Reading a nanobody's changes against a PqqD family protein

The difficulty with this site is that it is greasy in the middle and acidic around the edges. The target, a PqqD family protein, offers strands lined with leucine, valine and aromatic side chains, while several glutamates and aspartates sit among and beside them. A binder has to cover the apolar part without burying unpaired charge, and still satisfy the polar groups. In what follows, both the structures and the effects on binding are inferred by computation; none of it was observed in an experiment.

Target sequence: MLAMKIEISDEVLFQEVSGETVLLDLASEQYFGLDAVGTRVWQLLGAGASAEAVVETLLEEYEVEREQLAADIDELLGRLAEAGLIRIVDEAGD

Starting nanobody: QVQLVESGGGLVQAGGSLRLSCAASGYLDDNYILGWFRQAPGKEREGVAAMNNDGSSTLYADSVKGRFTISRDKGKNTVYLQMDSLKPEDTATYYCAALLAQYRGRPDWQWGQGTQVTVSS

The predicted pose of the binder on its target:
Amino acid sequence: MLAMKIEISDEVLFQEVSGETVLLDLASEQYFGLDAVGTRVWQLLGAGASAEAVVETLLEEYEVEREQLAADIDELLGRLAEAGLIRIVDEAGD
Amino acid sequence: QVQLVESGGGLVQAGGSLRLSCAASGYLDDNYILGWFRQAPGKEREGVAAMNNDGSSTLYADSVKGRFTISRDKGKNTVYLQMDSLKPEDTATYYCAALLAQYRGRPDWQWGQGTQVTVSS
Repeated sequence: MLAMKIEISDEVLFQEVSGETVLLDLASEQYFGLDAVGTRVWQLLGAGASAEAVVETLLEEYEVEREQLAADIDELLGRLAEAGLIRIVDEAGD
Repeated sequence: QVQLVESGGGLVQAGGSLRLSCAASGYLDDNYILGWFRQAPGKEREGVAAMNNDGSSTLYADSVKGRFTISRDKGKNTVYLQMDSLKPEDTATYYCAALLAQYRGRPDWQWGQGTQVTVSS
């Protein structure tokens, strides 16, 4: 997870609502909801943050243990990638 | 709850243009995602175009990119689909749709009754 580069799909529409996010893939009609923490992750990824940078930033913003946060972020990224909303890129690709 | 009524469909020759309109009843607040879908006979419904509330995020199906444009007029509470360079494969019933964007729950699109578009060669 360290220096993984993450690309947000440009085939996803997103809408923020009261600090939460709804993601829509029009072709598949998949609909994915992000709570407040997930919304923060999405915002950081959209700004170009690596997975490591997301973890480091959220450790400064929330009172959580590093291992738990890293596990939660890894799980979220996996679900987003499986849904086609992001693509995890090995560093050799860029 | 929003009710949607489409208009502007019809018969047009290939290469022509149509503009579909969708009048919404009631108040569309800032939380709706707006879209157009289509369904040809014997096929599954497919998404054609979608936009978020302020238009800063839009999507199009690959088959219509560069030819179709979604837009809205908040003052008239209306959503549009401008369809240019129409092809016979664009023949379908077109549905306007609105989705209240919520974190919890399943997506529940509100659908219009549809308007027929037929593109002849």

Residues are numbered sequentially along each chain, so nanobody numbers may differ from standard antibody schemes. In the starting model, the binder's I33 (CDR1) lay against target L13 and Q15, and its L59 (CDR2) covered target E11, V12, L13 and L26. In CDR3, the binder's L99 and P107 met target Y31, A101 sat by target Q15 and V22, and W109 covered target L24. In the framework, binder R45 formed a salt bridge with target E29.

The first variant combined Y32H, N53D and T58A. In the binder, Y32 (CDR1) only grazed target Q15, N53 (CDR2) gave a backbone hydrogen bond to the same Q15, and T58 (CDR2) lightly touched target L13. The trio is predicted to leave the stability of the complex about where it was, so the starting design was kept. H32 lost its slight contact, while D53 kept the backbone bond and added a side-chain hydrogen bond to Q15. Probably a polar contact gained at one spot was offset elsewhere, but the changes cannot be separated.

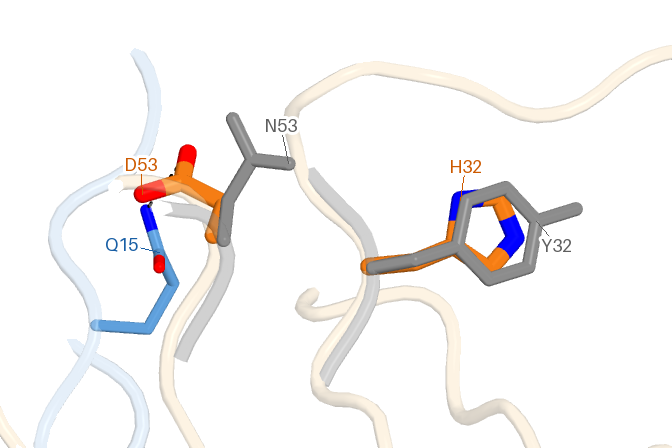
Close-up of N53D and Y32H beside target Q15, with the old side chains in gray, the new ones in orange and the target in blue. Here and below, any dashes link polar atoms that lie close in one sampled model; the text follows the consensus of the predictions, so the two can differ.

Next came Y32G with D108G. Binder Y32 still made only its light contact with target Q15, and D108, in CDR3, had no lasting contact with the target. This pair is predicted to stabilize the complex, and both changes were carried forward. G32 now sat lightly by target Q15, V17 and V22, and G108 brushed Y31. Elsewhere, binder A101 reached target V17, W109 reached Y31, and the backbone of G47 hydrogen-bonded to E29, though N31 and I33 each gave up a contact. One plausible reading is that removing a bulky ring let the loops settle closer, but D108G may share the credit.

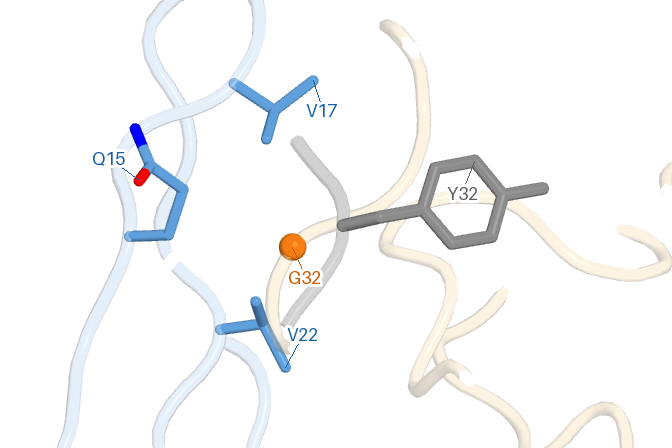
Close-up of Y32G near target Q15, V17 and V22, with the old binder laid onto the new pose.

L59M and P107T were then tried together. Binder L59 covered target E11, V12 and L13, and P107 in CDR3 rested on target V22 and Y31. The pair is predicted to stabilize the complex, and became part of the best design so far. M59 kept E11 and L13, while T107 kept Y31 and picked up G33. These are small shifts, and they don't fully explain the gain; methionine's flexibility may help it fit an apolar patch, but the pair was not split.

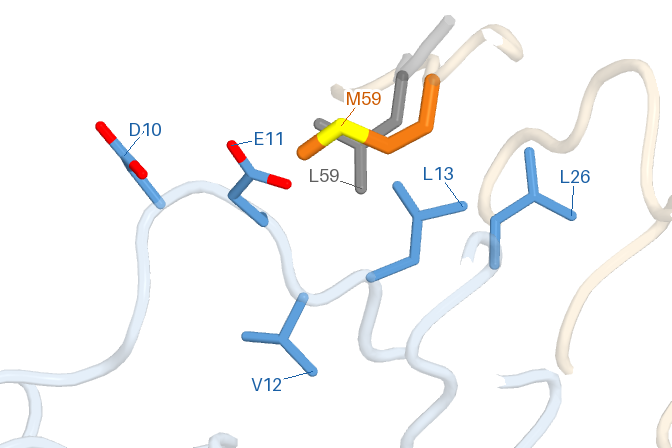
Close-up of L59M beside target D10, E11, V12, L13 and L26.

The following variant carried A50Q and A101K. Binder A50 (CDR2) sat against target L26, and A101 (CDR3) lay lightly by target V17, E20 and V22. Together they are predicted to destabilize the complex strongly, and neither was kept. The model gave no trustworthy placement for this variant, so its new contacts can't be read. A likely cause is that two small apolar side chains became larger polar ones beside leucine and valine; whatever attraction the lysine might have had for E20 was evidently not enough.

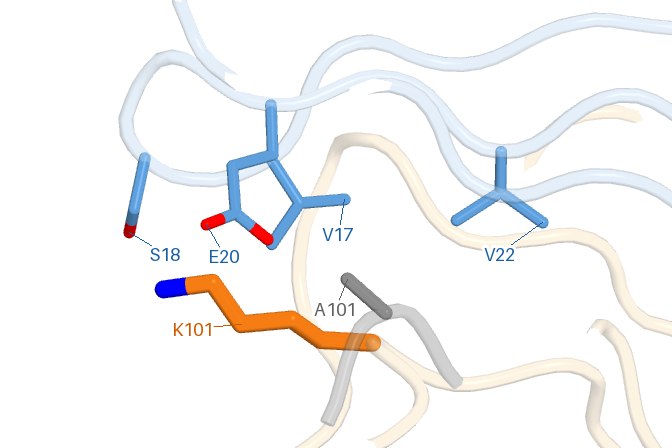
Close-up of A101K near target V17, S18, E20 and V22, with the variant laid onto the earlier design's pose.

T58A, M59Y and L99H made up the next variant. Binder T58 touched target L13 lightly, M59 covered target E11 and L13, and L99 (CDR3) was set against target V22, L24 and Y31. The combination is predicted to be strongly destabilizing, and the best design so far stood. Again the binding pose was unreliable. Swapping L99 for a more polar histidine in an apolar pocket is a reasonable suspect, but the variant does not isolate it from the tyrosine at 59.

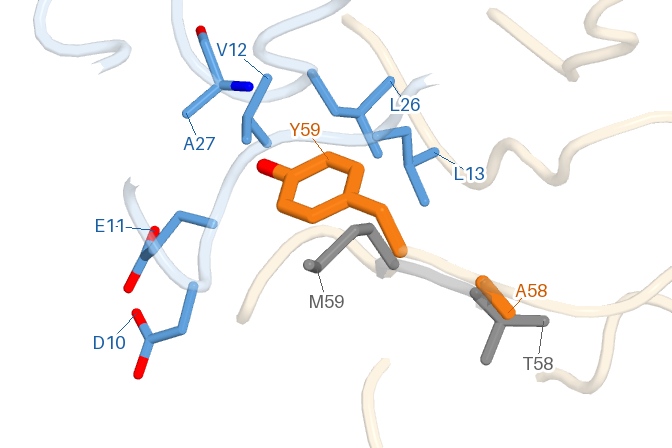
Close-up of M59Y and T58A by target D10, E11, V12, L13, L26 and A27, with the variant laid onto the earlier design's pose.

A50P and N53T followed. Binder A50 still lay on target L26, and N53 both contacted target Q15 and gave it a backbone hydrogen bond. A strong destabilization of the complex is predicted, so both changes were dropped. No dependable pose came out, which leaves no new contacts to compare. Proline restricts the backbone, and that may have disturbed this part of CDR2, although N53T could have contributed.

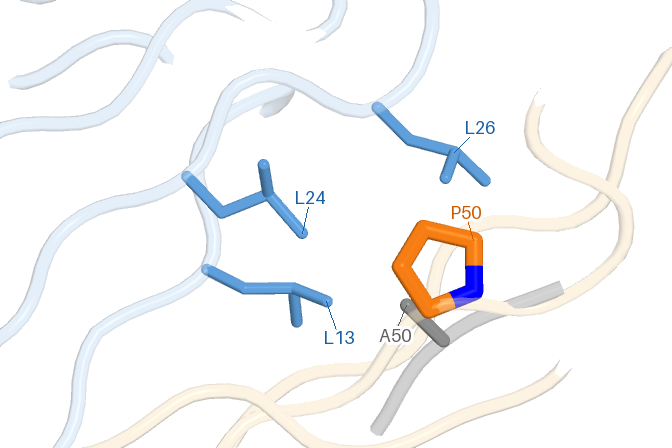
Close-up of A50P near target L13, L24 and L26, with the variant laid onto the earlier design's pose.

The next variant paired N31T with S56D. Binder N31 (CDR1) made only slight contact with target Q15 and V17, and S56 (CDR2) had no settled contact at all. The pair is predicted to stabilize the complex, and both changes joined the best design so far. T31 kept the same slight contacts and D56 still touched nothing steadily. Nearby, binder D54 gained a side-chain hydrogen bond to target Q15, while I33 lost F14. The contacts of the changed residues themselves do not account for the improvement.

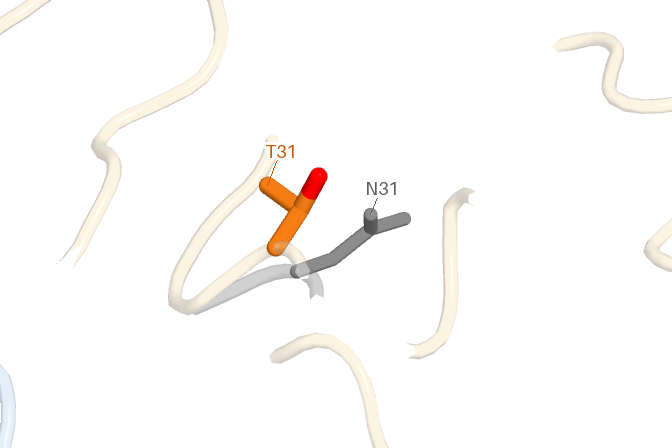
Close-up of N31T, where no target residue is close enough to be drawn.

L99I and A101E were tried next. Binder L99 was packed against target V22 and Y31, and A101 against target V17. This variant is predicted to destabilize the complex strongly, and the best design so far was unchanged. That looks odd from the contacts alone: I99 kept its neighbors and added L24, E101 still met V17, and binder R45 regained its salt bridge with target E29. The likeliest cost is a bulky charged group placed beside valine, though the change at 99 can't be cleared.

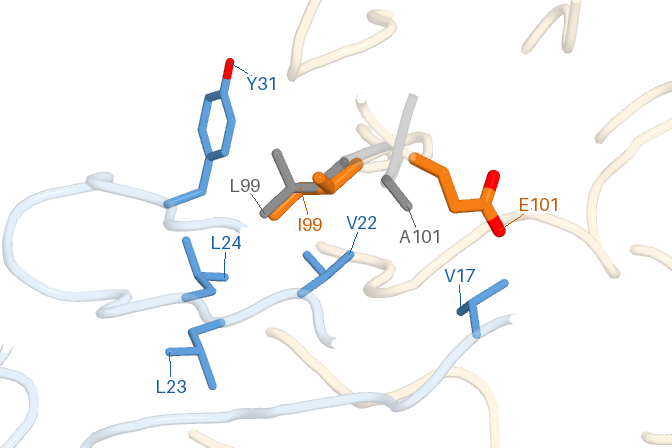
Close-up of L99I and A101E beside target V17, V22, L23, L24 and Y31.

M59Y returned, this time with W109V. Binder M59 covered target E11, L13 and L26, and W109 (CDR3) lay across target L24 and Y31. The pair is predicted to destabilize the complex, plainly but not as severely as some others, and was not carried forward. Y59 gained a side-chain hydrogen bond to the backbone of target D10 but lost L26, and V109 kept Y31 while losing L24. The smaller valine probably covers less apolar surface than tryptophan, though the tyrosine may also have hurt.

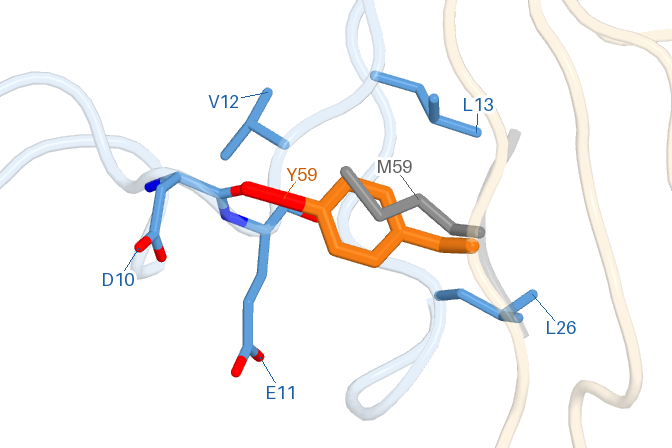
Close-up of M59Y by target D10, E11, V12, L13 and L26.

Then came D30Y with I33F. Binder D30 (CDR1) just reached target V17, while I33 was in among target L13, V22 and L24. Adding these two aromatics is predicted to destabilize the complex, so the best design so far kept D30 and I33. Yet F33 touched more of the target than isoleucine had, adding F14, Q15 and L23, and Y30 lightly met V17 and S18. Contact count is therefore a poor guide here; the larger ring may simply fit less comfortably, but D30Y is a possible culprit too.

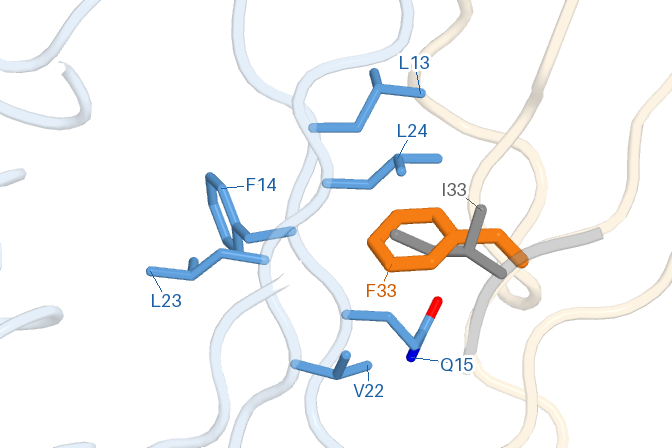
Close-up of I33F among target L13, F14, Q15, V22, L23 and L24.

Another variant joined N53Y and D54Q. Both old binder residues met target Q15: N53 through a backbone hydrogen bond and side-chain contact, D54 through those plus a side-chain hydrogen bond. The complex is predicted to be about as stable as before, and the best design so far was retained. Y53 kept all of its predecessor's contacts, while Q54 kept only the backbone bond. Either the lost side-chain bond was worth little, or the larger tyrosine compensated for it.

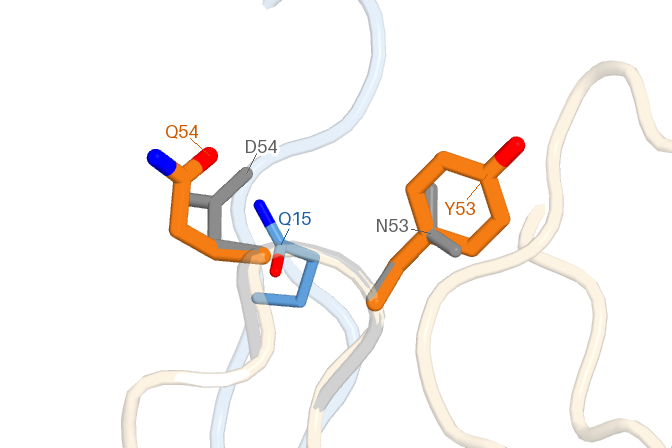
Close-up of D54Q and N53Y at target Q15.

D30Q and G32E came as a pair. Binder D30 barely reached target V17, and G32 lay lightly by target Q15, V17 and V22. The prediction is a strong destabilization of the complex, and both were left out. E32 pressed more firmly on the same three residues, Q30 lost its contact, and binder A101 came away from V17. A glutamate forced against two valines is a poor chemical match, which probably matters here, although D30Q was not tested apart.

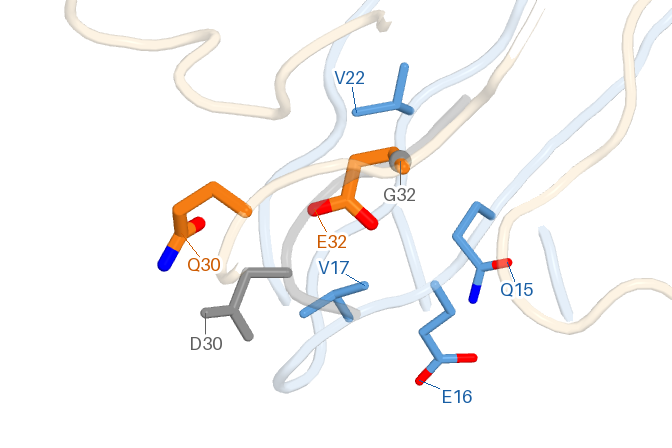
Close-up of G32E and D30Q near target Q15, E16, V17 and V22.

The next variant held T31N, D54S and L99S. Binder T31 had its slight contact with target Q15 and V17, D54 was hydrogen-bonded to target Q15, and L99 sat on target V22 and Y31. Together these are predicted to be strongly destabilizing, and none was adopted. The pose could not be trusted, so the new contacts are unknown. Cutting leucine down to a small polar serine would strip apolar cover from V22 and Y31, a likely contributor among three.

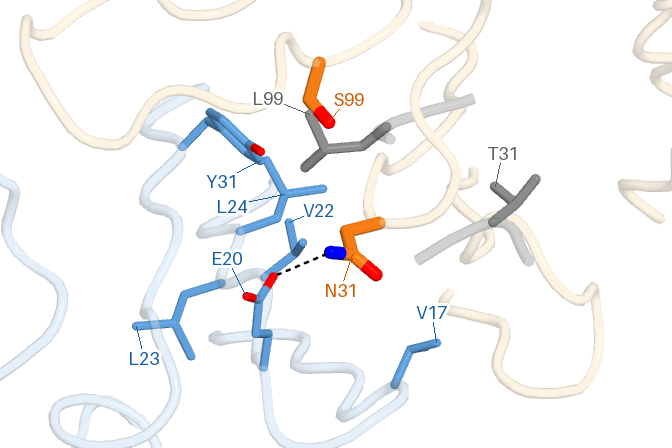
Close-up of L99S and T31N with target V17, E20, V22, L23, L24 and Y31.

L99S appeared again, now with T107P, which restored the starting proline. Binder L99 covered target V22 and Y31, and T107 met V22, Y31 and G33. This pair too is predicted to destabilize the complex strongly, leaving the best design so far in place. Both S99 and P107 were reduced to touching Y31, and binder A50 lost target L26. Lost apolar contact with V22 is the simplest explanation, and either change could be behind it.

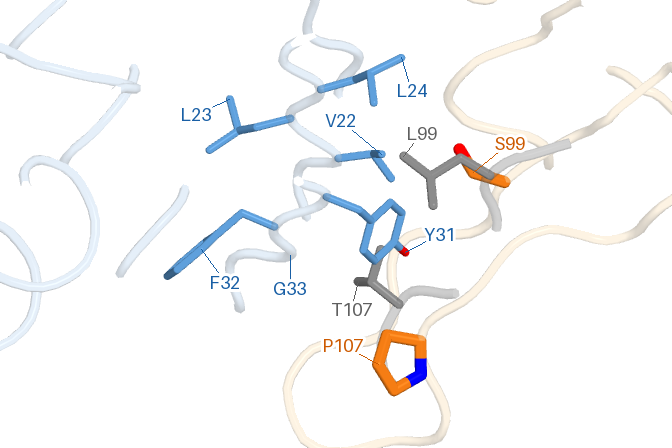
Close-up of T107P and L99S by target V22, L23, L24, Y31, F32 and G33.

A50V was then combined with N53Y. Binder A50 touched target L26, and N53 had its usual contact and backbone bond with target Q15. The predicted stability of the complex hardly moved, so the best design so far was not replaced. V50 reached target L13 and L24 as well as L26, and Y53 again preserved the Q15 contacts. Valine is apolar and only modestly larger than alanine, which may be why it was tolerated, but its extra contacts brought no visible benefit.

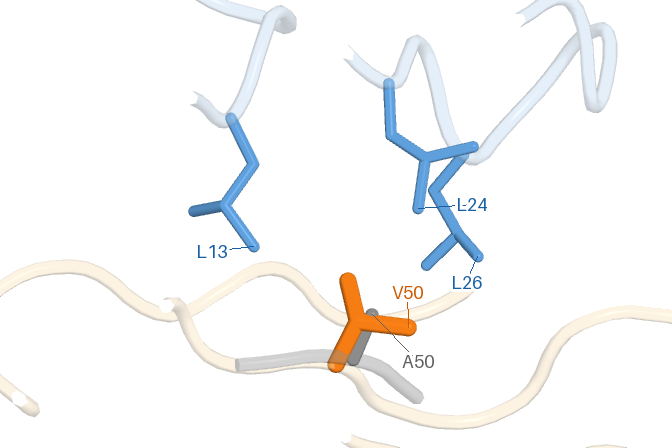
Close-up of A50V near target L13, L24 and L26.

S57M, Q102L and Y103R made up another variant. Binder S57 (CDR2) only skimmed target L13, Q102 (CDR3) lightly touched target E20, and Y103 (CDR3) had no lasting contact. The trio is predicted to stabilize the complex, and all three changes were carried forward. M57 now covered target L13 and F14, L102 touched nothing steadily, and R103 came lightly against E20, while the backbones of binder R104 and G105 hydrogen-bonded to that same glutamate. The added apolar cover from methionine is the most readable gain, though the trio was not broken up.

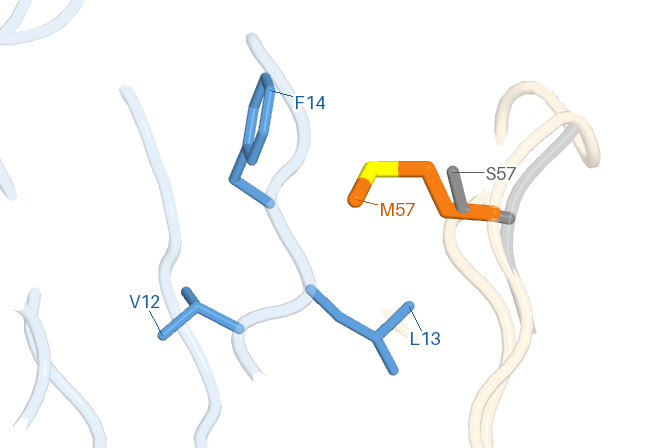
Close-up of S57M beside target V12, L13 and F14.

That variant is the overall best. It differs from the start by N31T, Y32G, S56D, S57M, L59M, Q102L, Y103R, P107T and D108G, and it is predicted to form a far more stable complex than the starting design did.

Final nanobody: QVQLVESGGGLVQAGGSLRLSCAASGYLDDTGILGWFRQAPGKEREGVAAMNNDGDMTMYADSVKGRFTISRDKGKNTVYLQMDSLKPEDTATYYCAALLALRRGRTGWQWGQGTQVTVSS

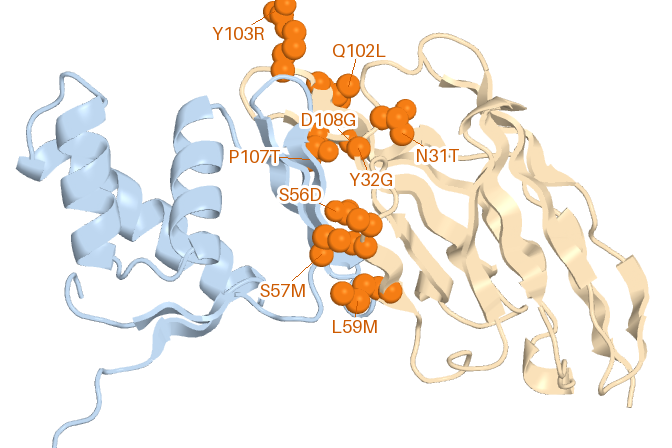
The whole final complex, with the target in pale blue, the binder in pale orange and the side chains that differ from the start as orange spheres.

What do the predictions favor against this target? Above all, apolar side chains that fit the greasy strands. In CDR3, that means leucine at 99 over target V22 and Y31, and tryptophan at 109 over L24 and Y31. Isoleucine, histidine and serine at 99 all appeared in strongly destabilized variants, though always with other changes. In CDR1, isoleucine at 33 is the safer choice; phenylalanine made more contacts in a variant that fared worse. In CDR2, methionines at 57 and 59 suit the patch around L13, whereas tyrosine at 59 appeared only in losing combinations.

Some positions seem to need small residues. Position 101 is best left as alanine, since lysine and glutamate both came with large losses. Position 50 accepted alanine or valine, but glutamine and proline turned up in failures. Glycine at 32 is favored over glutamate, and threonine at 107 over proline, again with the caveat that none was tested alone.

The polar part is more forgiving. Binder residues 53 and 54 hold target Q15 largely through their backbones, and aspartate or tyrosine at 53 and glutamine at 54 made little difference in the combinations tried. The backbones of G47, R104 and G105 meet target E29 and E20, so the shape of those loops deserves protecting. The things to avoid are charge pressed against the valines, polar replacements for buried leucine, and the assumption that more contacts mean a more stable complex.